Side-chain swaps in an antibody against UPF0125 protein DTO96_101433

Let's begin with an aspartate. It sits on a helix of our target, the UPF0125 protein DTO96_101433 from Burkholderiaceae, and holds a negative charge about a turn away from a nonpolar leucine and alanine. The rest of the site spreads across neighbouring strands and loops.

Here is the target: MHADIRVSVVYMAENGTLFNINVVVSETATVRDAILASGFLNQHPDMPIETLHLGIYSLRATPDDRLHDKDRIEIYRPLLIDPMARRRKVVDEKRDPAKWRRER

And here is our starting binder, an antibody Fv: VH: EVQLLESGGGLVQPGGSLRLSCAASGFTFSSYGMSWVRQAPGKGLEWVSAISGNGDITYYADSVKGRFTISRDNSKNTLYLQMNSLRAEDTAVYYCVKSLEYGSQGLIYVLDSWGRGTTVTVSS VL: QSVLTQPPSVSEAPGQRVTIACSGSSSNIDVFSVSWYQQLPGKAPTLLIYYRDKRPSGVSDRFSGSKSGTSASLAISGLQSEDEADYYCAALDRSLGGAVFGGGTKVTVL

A model of the two together, with the target as the first chain:
Amino acid sequence: MHADIRVSVVYMAENGTLFNINVVVSETATVRDAILASGFLNQHPDMPIETLHLGIYSLRATPDDRLHDKDRIEIYRPLLIDPMARRRKVVDEKRDPAKWRRER
Amino acid sequence: EVQLLESGGGLVQPGGSLRLSCAASGFTFSSYGMSWVRQAPGKGLEWVSAISGNGDITYYADSVKGRFTISRDNSKNTLYLQMNSLRAEDTAVYYCVKSLEYGSQGLIYVLDSWGRGTTVTVSS
Amino acid sequence: QSVLTQPPSVSEAPGQRVTIACSGSSSNIDVFSVSWYQQLPGKAPTLLIYYRDKRPSGVSDRFSGSKSGTSASLAISGLQSEDEADYYCAALDRSLGGAVFGGGTKVTVL
């Protein structure tokens, strides 16, 4: 009755280190479940999942969203906002990955 | 052919330390996560610890957290388990295990190749 | 509740079918994939079933896995004396934040 699905979890750290892994979960699983299965939270215990900026194929996602086979779950870096960092970030925006925030 | 050979087991008093090693061959070691699984005499299996292929991500069971440290040296194709503050309940056969799928940058919790195990006995 | 429960033992005659239940919860088997391991007497475990129902190369099709809701099942058809072993299910558990084995089931061929 419940099929297993294969999804990927991707995160690019500020230092350029790539987190990228395929995980297999039940079709009843959520984004939260896939992130847990990947080991991402073990590497980042100081990043509560509720504070993560998440996407699926560049569309905004939440931890409770359901998954489909071959979904790519994207974890984005939190924005650390001070006046100088924000201004510099805007100038460099053309180097950001595709828009990571969109209503689904 | 995947081969995993554990060593470093032995008899130790409570509060003592041991370091287990696992020599790996037959696969690209750094591409796959590894685990330590233990089995107390006459008991079932317990997942002790896991580590990603690149070594950056670790998992520990609550029963060993703070006392055991998993590590790997990818230049030597060797997995390690440093066990400190040993207790009688740590007495077990310890298995070195390879994850099924590629996992350089994350954890995979399906175990396809198991070593023969090494015995740790913690006794006064 | 976050522990995977298996019957301690099951028995059946040669040639018959035996099933082993692995009872979990919404924190594990419902959402995470299930694997099964066989441990022959005096030997290390080996992978028998992964991702609920897939067999590694070399594992007989007499072994099959299934899952419904919070419970998984391993079936052994055409039971043979070499199937006498301990069998363990495994899955991730949301509450533990890691993987857990079931308590194990000893299969005896009568």

The structures and effects reported here all rest on computation, not measurement. Antibody residues carry HC or LC, for heavy or light chain, and residues without that label belong to the target. Numbering runs sequentially along each chain and follows no antibody scheme.

In the starting model, our aspartate, Asp33, forms a salt bridge with LC Arg94. The light chain also covers Val24 and the loop that follows it, and reaches the target's N terminus. The heavy chain meets the strand around Asn20 and the stretch from Ser38 to Gln43. We compare each mutant with the parent, meaning the best design so far.

Mutant 1. What LC Y51H does to predicted binding is leave it about as it is. The tyrosine, in CDR-L2, rests against Val24 on a target strand, and the histidine does the same. Elsewhere, LC Arg94 picks up a contact with Leu36. Both side chains offer a flat ring, so it seems the smaller, more polar one covers this valine adequately. With nothing gained overall, the starting design remains the parent.

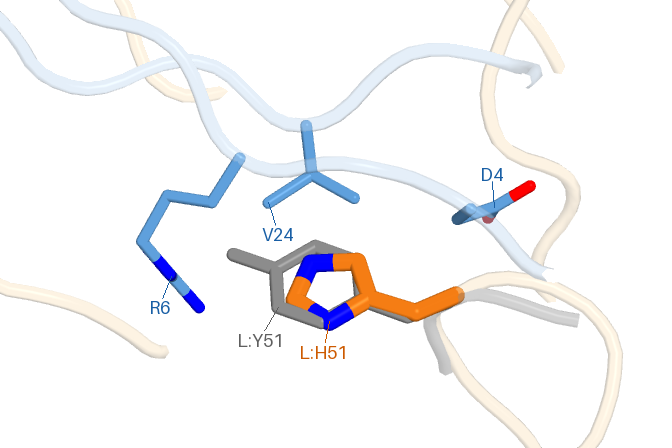
LC Y51H is shown with the old side chain in gray, the new one in orange, and target residues Asp4, Arg6 and Val24 in blue. In every panel, a dashed line is a polar contact in that particular model; only those that persist from model to model count as bonds in the text.

Mutant 2. HC Q105W against the parent: a large predicted advantage to the parent. This glutamine in CDR-H3 hydrogen-bonds to the backbone of Asn20. With tryptophan there, the complex cannot be modelled reliably, so we have no new contacts to inspect. A slim, flexible amide is well suited to reaching the backbone of a strand, and a bulky indole probably cannot meet the same geometry. We keep the glutamine.

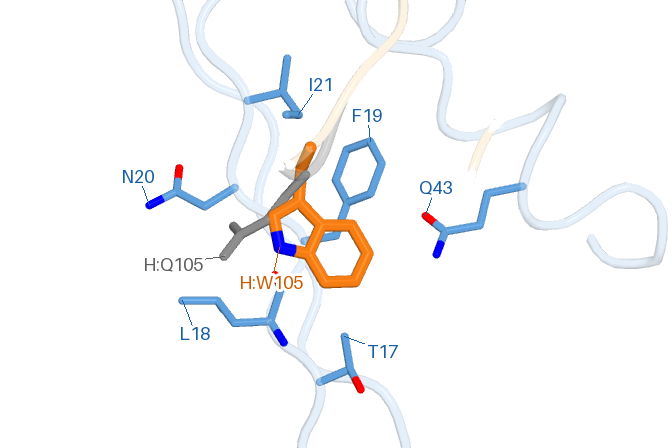
HC Q105W is shown beside target residues Leu18, Phe19, Asn20 and Ile21.

Mutant 3. The LC R52P mutant's predicted affinity is roughly maintained. The arginine, in CDR-L2, hydrogen-bonds to the backbone of His2 and lies against Asp4. Proline gives up that bond and only grazes Asp4, but LC Lys67, from the framework, now forms a salt bridge with that aspartate. The new charge pair may offset the loss, a reminder to look beyond the swapped residue. The parent stays.

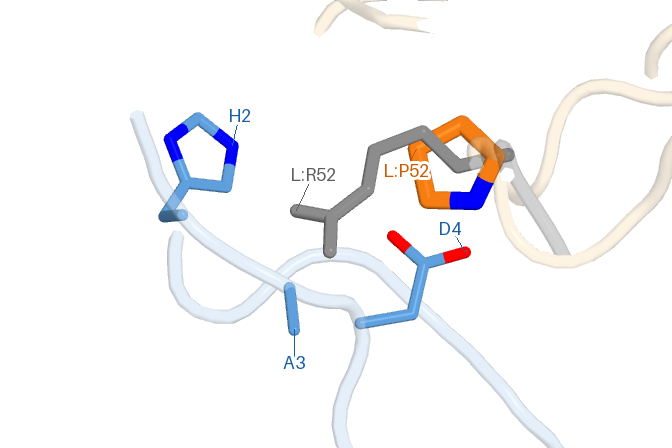
LC R52P is shown with target residues His2, Ala3 and Asp4.

Mutant 4. HC L107F, in the binder's CDR-H3, greatly weakens modelled binding. The leucine nestles against Gly39, just past the target's helix, while its backbone hydrogen-bonds to the backbone of Ser38. Phenylalanine loses both interactions and merely brushes Ala37 and Ser38. Its neighbours change too, with HC Ile108 leaving Ile21 and HC Gln105 taking up contact there. The likely reading is that the rigid ring fits poorly and displaces the loop, so a side-chain swap ends up costing a main-chain bond. We keep the leucine.

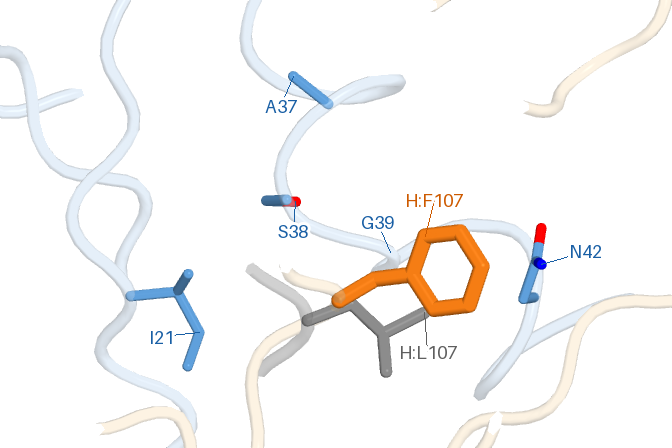
HC L107F is shown among target residues Ile21, Ala37, Ser38, Gly39 and Asn42.

Mutant 5. Our model suggests that LC R52Q severely hinders recognition of the target. We remove the arginine that contacts His2 and Asp4, and no trustworthy arrangement of the complex emerges. It is tempting to blame the lost positive charge, but proline also lacks that charge and is tolerated. The contacts do not explain the difference, and the parent is unchanged.

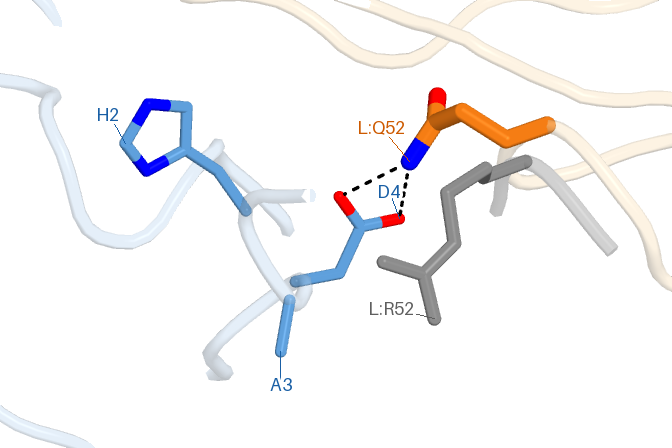
LC R52Q is shown near target residues His2, Ala3 and Asp4.

Mutant 6. What LC R52K does to computed binding is weaken it. Lysine preserves the charge and the hydrogen bond to the His2 backbone, but it no longer lies against Asp4. Meanwhile, LC Leu92 gains a contact with Leu36. Losing Asp4 with nothing to replace it there may contribute, though that is only a guess. Notice that the conservative swap fares worse than proline does. Arginine stays.

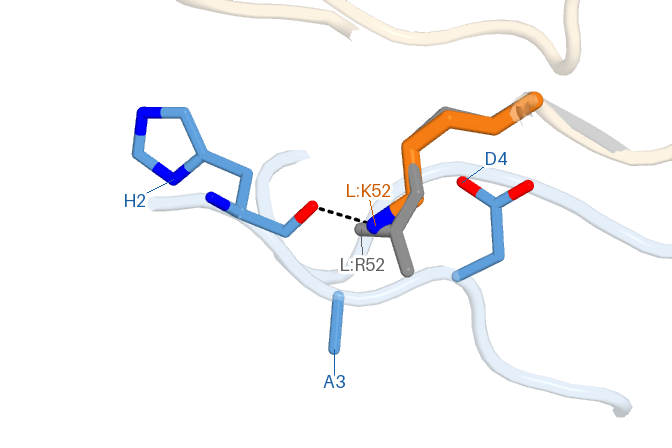
LC R52K is shown alongside target residues His2, Ala3 and Asp4.

Mutant 7. LC G97A against the parent: the predicted advantage goes to the mutant. This CDR-L3 glycine makes only glancing contact with Leu36 and Asn42, and the alanine has no consistent contact with the target at all. Direct interactions therefore don't account for the gain. Alanine allows fewer backbone conformations than glycine, so it might steady the loop that carries LC Leu92 and LC Arg94. We carry this swap forward in a new parent.

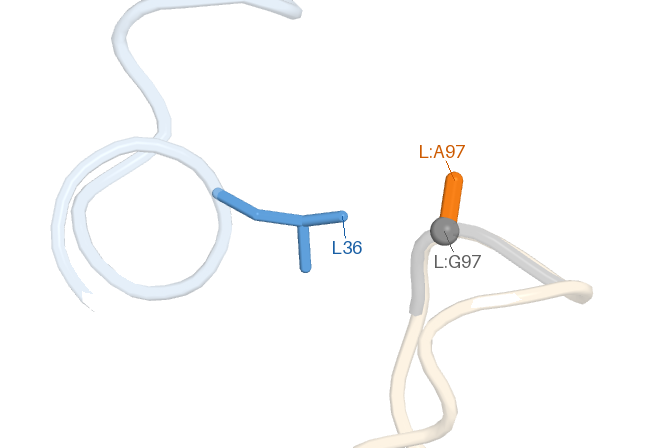
LC G97A is shown with target residue Leu36.

Mutant 8. The HC Y59I mutant's expected affinity holds about level. In CDR-H2, the tyrosine scarcely reaches Asn42, whereas isoleucine sits against it. However, the HC Thr58 backbone loses its hydrogen bond to that same asparagine, HC Leu107 loses Gly39, and LC Ser33 loses Val24. The local gain and the scattered losses appear to cancel, and we leave this swap behind.

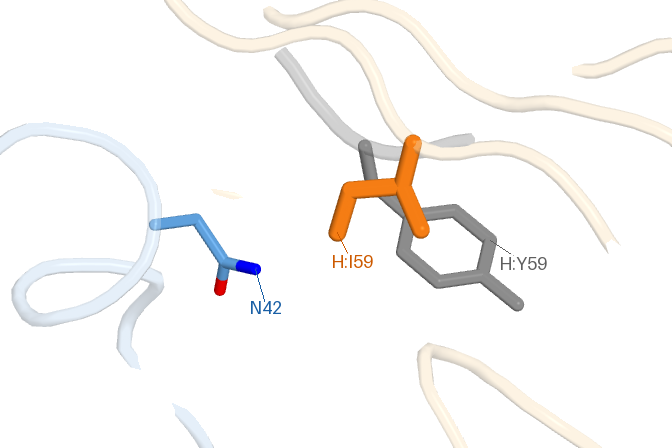
HC Y59I is shown next to target residue Asn42.

Mutant 9. HC I57S, in the binder's CDR-H2, strengthens predicted binding. The isoleucine leans on Phe19, Gly39 and Gln43, and serine trades that packing for a hydrogen bond to the backbone of Gly39. Around it, HC Asp56 now meets Gln43 and HC Leu107 meets Asn42. This target loop offers backbone groups and amide side chains, so a small hydroxyl plausibly suits it better and lets the neighbours settle in. This mutant becomes the parent, carrying both LC G97A and HC I57S.

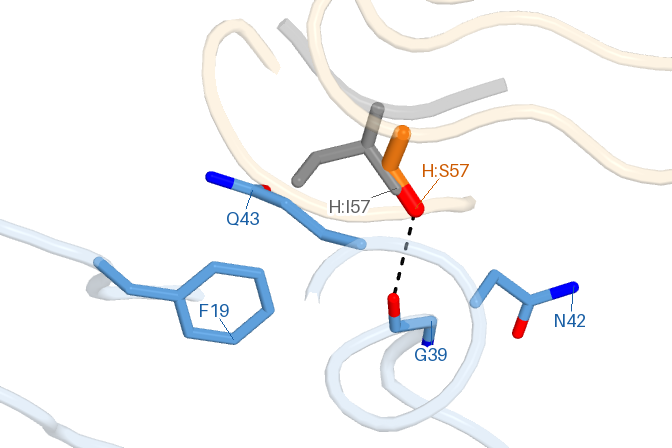
HC I57S is shown among target residues Phe19, Gly39, Asn42 and Gln43.

Mutant 10. Our model suggests that LC R52L has little effect on recognition of the target. In the current parent, the arginine is busy: it forms salt bridges with Asp4 and Glu27, hydrogen-bonds to Ser26 and the His2 backbone, and lies along Ala3 and Asp4. Leucine simply rests on His2. Elsewhere, LC Ser33 gains a hydrogen bond to Asp4, LC Lys67 contacts His2, and LC Phe32 loses Ala37. As with proline, another residue takes up Asp4, which may compensate. A richly connected side chain can evidently still be replaceable. The parent stands.

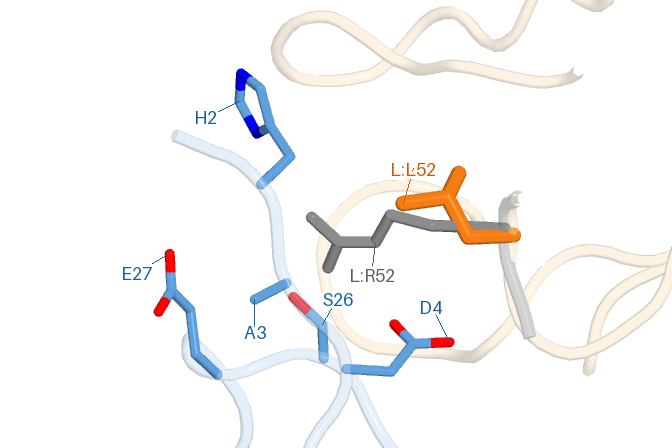
LC R52L is shown with target residues His2, Ala3, Asp4, Ser26 and Glu27.

Mutant 11. What LC V34L does to modelled binding is weaken it sharply. This CDR-L1 valine has no lasting contact with the target, yet the mutant cannot be placed on the target with any certainty. Contacts give us no explanation. Perhaps the valine supports the loop from within, and the longer, differently branched leucine disturbs the neighbours that do face the target. We keep the valine.

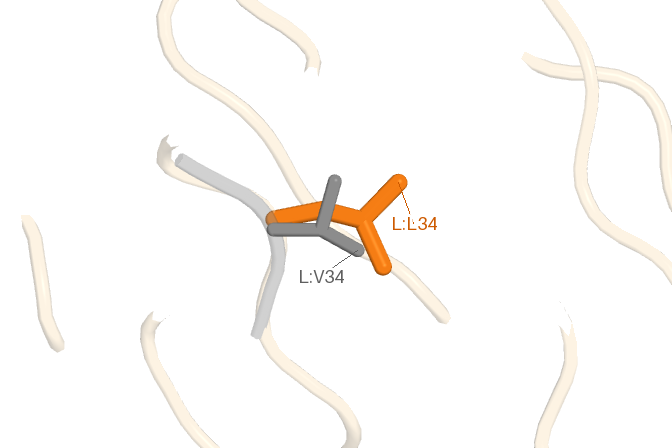
LC V34L is shown laid onto the parent's pose, with no target residue close enough to draw.

Mutant 12. LC V31E against the parent: the parent is far ahead in predicted binding. This valine, also in CDR-L1, tucks against Ala29 and Asp33, and its backbone hydrogen-bonds to that of Ser26. The mutant gives no dependable structure of the complex, so we reason from the parent. Glutamate would bring a longer, negatively charged side chain right beside Asp33, where repulsion and the cost of burying a charge are both plausible penalties. The swap is dropped.

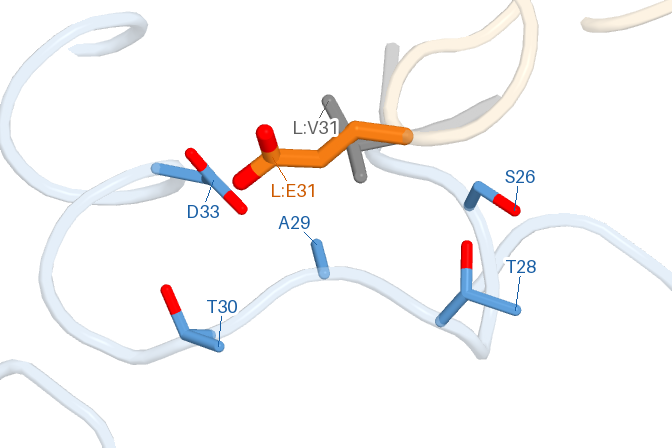
LC V31E is shown laid onto the parent's pose, near target residues Ser26, Thr28, Ala29, Thr30 and Asp33.

Mutant 13. The LC R94L mutant's computed affinity falls steeply. This is the CDR-L3 arginine that pairs with Asp33, and in the parent it also lies against Leu36. How the mutant would sit on the target is unresolved. Leucine could in principle offer nonpolar contact to Leu36, but it has neither arginine's reach nor its charge, which points to the salt bridge as the important loss. Arginine stays.

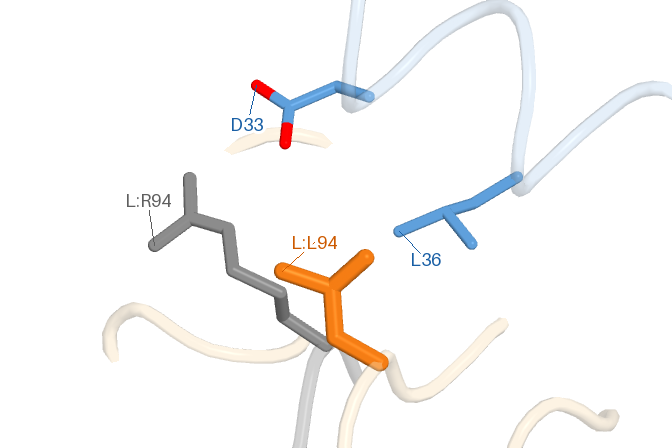
LC R94L is shown with target residues Asp33 and Leu36.

Mutant 14. HC Q105L, back in CDR-H3, greatly weakens predicted binding. In this parent, the glutamine hydrogen-bonds to the backbones of Leu18 and Asn20 and rests against Phe19. Leucine contacts Leu18 and Phe19, but its side chain cannot make those bonds. Across the interface, LC Asp30 loses a hydrogen bond to Thr28, and LC Arg52 lets go of Ala3 and Ser26. Taken with the tryptophan result, this suggests that the strand calls for a partner to its backbone, however greasy its side chains look. We keep the glutamine.

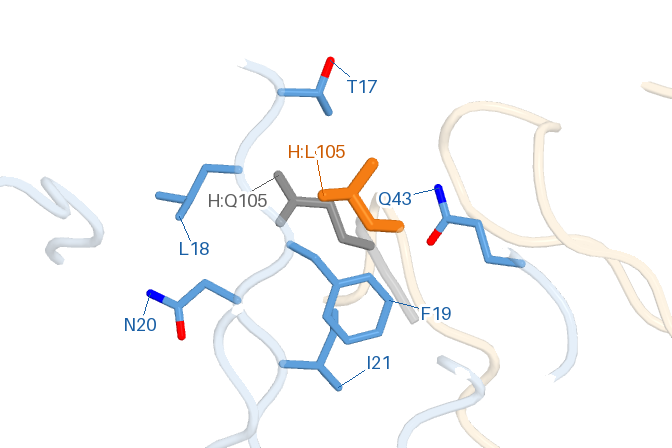
HC Q105L is shown beside target residues Leu18, Phe19, Asn20 and Ile21.

Mutant 15. Our model suggests that LC S33W strongly hinders recognition of the target. The serine in CDR-L1 touches Val24. Tryptophan keeps that contact and adds a hydrogen bond to the Val24 backbone. But look next door: LC Phe32 leaves Leu36 and Ala37 for Val25, and LC Asp30 loses a hydrogen bond to Thr28. The large ring seems to make its own contacts at the expense of the loop's fit against the helix. The parent is retained.

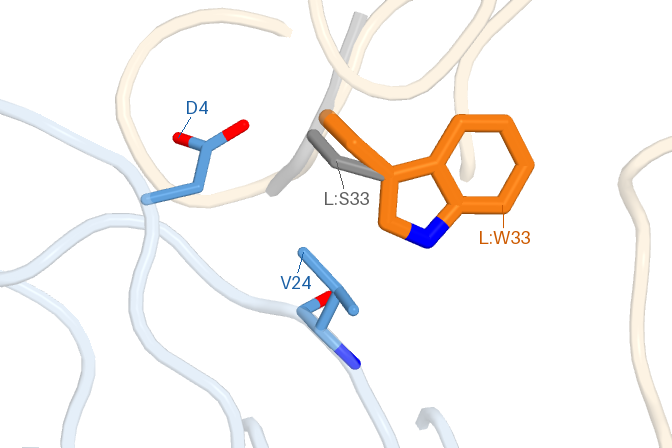
LC S33W is shown with target residues Asp4 and Val24.

That leaves mutant 9 as the best design overall. It carries LC G97A + HC I57S, has a confidently modelled interface, and is predicted to bind far better than the starting antibody.

Here is its sequence: VH: EVQLLESGGGLVQPGGSLRLSCAASGFTFSSYGMSWVRQAPGKGLEWVSAISGNGDSTYYADSVKGRFTISRDNSKNTLYLQMNSLRAEDTAVYYCVKSLEYGSQGLIYVLDSWGRGTTVTVSS VL: QSVLTQPPSVSEAPGQRVTIACSGSSSNIDVFSVSWYQQLPGKAPTLLIYYRDKRPSGVSDRFSGSKSGTSASLAISGLQSEDEADYYCAALDRSLAGAVFGGGTKVTVL

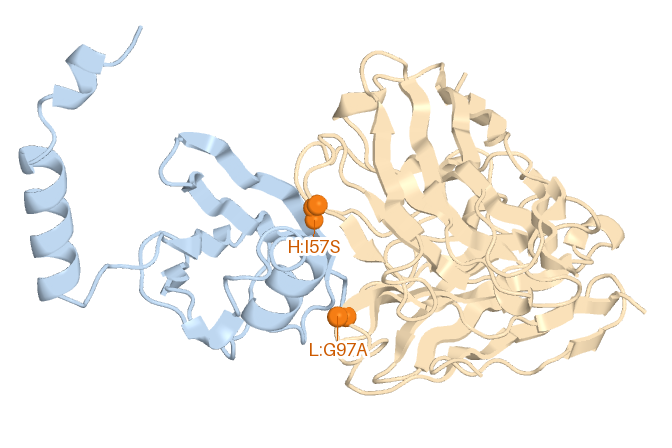
The whole final complex is shown with the target in pale blue, the binder in pale orange, and the side chains from LC G97A + HC I57S as orange spheres.

So what does this target want from a binder? At the helix, the predictions favor a long, positive side chain at LC 94 to meet Asp33, and a compact, uncharged one at LC 31. In CDR-H3, they favor glutamine at HC 105 to bond with the strand backbone, and leucine at HC 107, whose main chain pairs with Ser38. They prefer a small hydroxyl at HC 57, facing Gly39, and alanine over glycine at LC 97, for reasons the contacts leave open. The final model also has HC Glu101 paired with Arg6 and LC Phe32 lying on the helix, though no swap tests either.

There is more latitude at LC 51 and HC 59, where histidine and isoleucine respectively change little. LC 52 is erratic, accepting proline and leucine but not lysine or glutamine. What the predictions disfavor is a negative charge beside Asp33, a hydrophobic replacement at HC 105 or LC 94, and added bulk at HC 107, LC 33 or LC 34.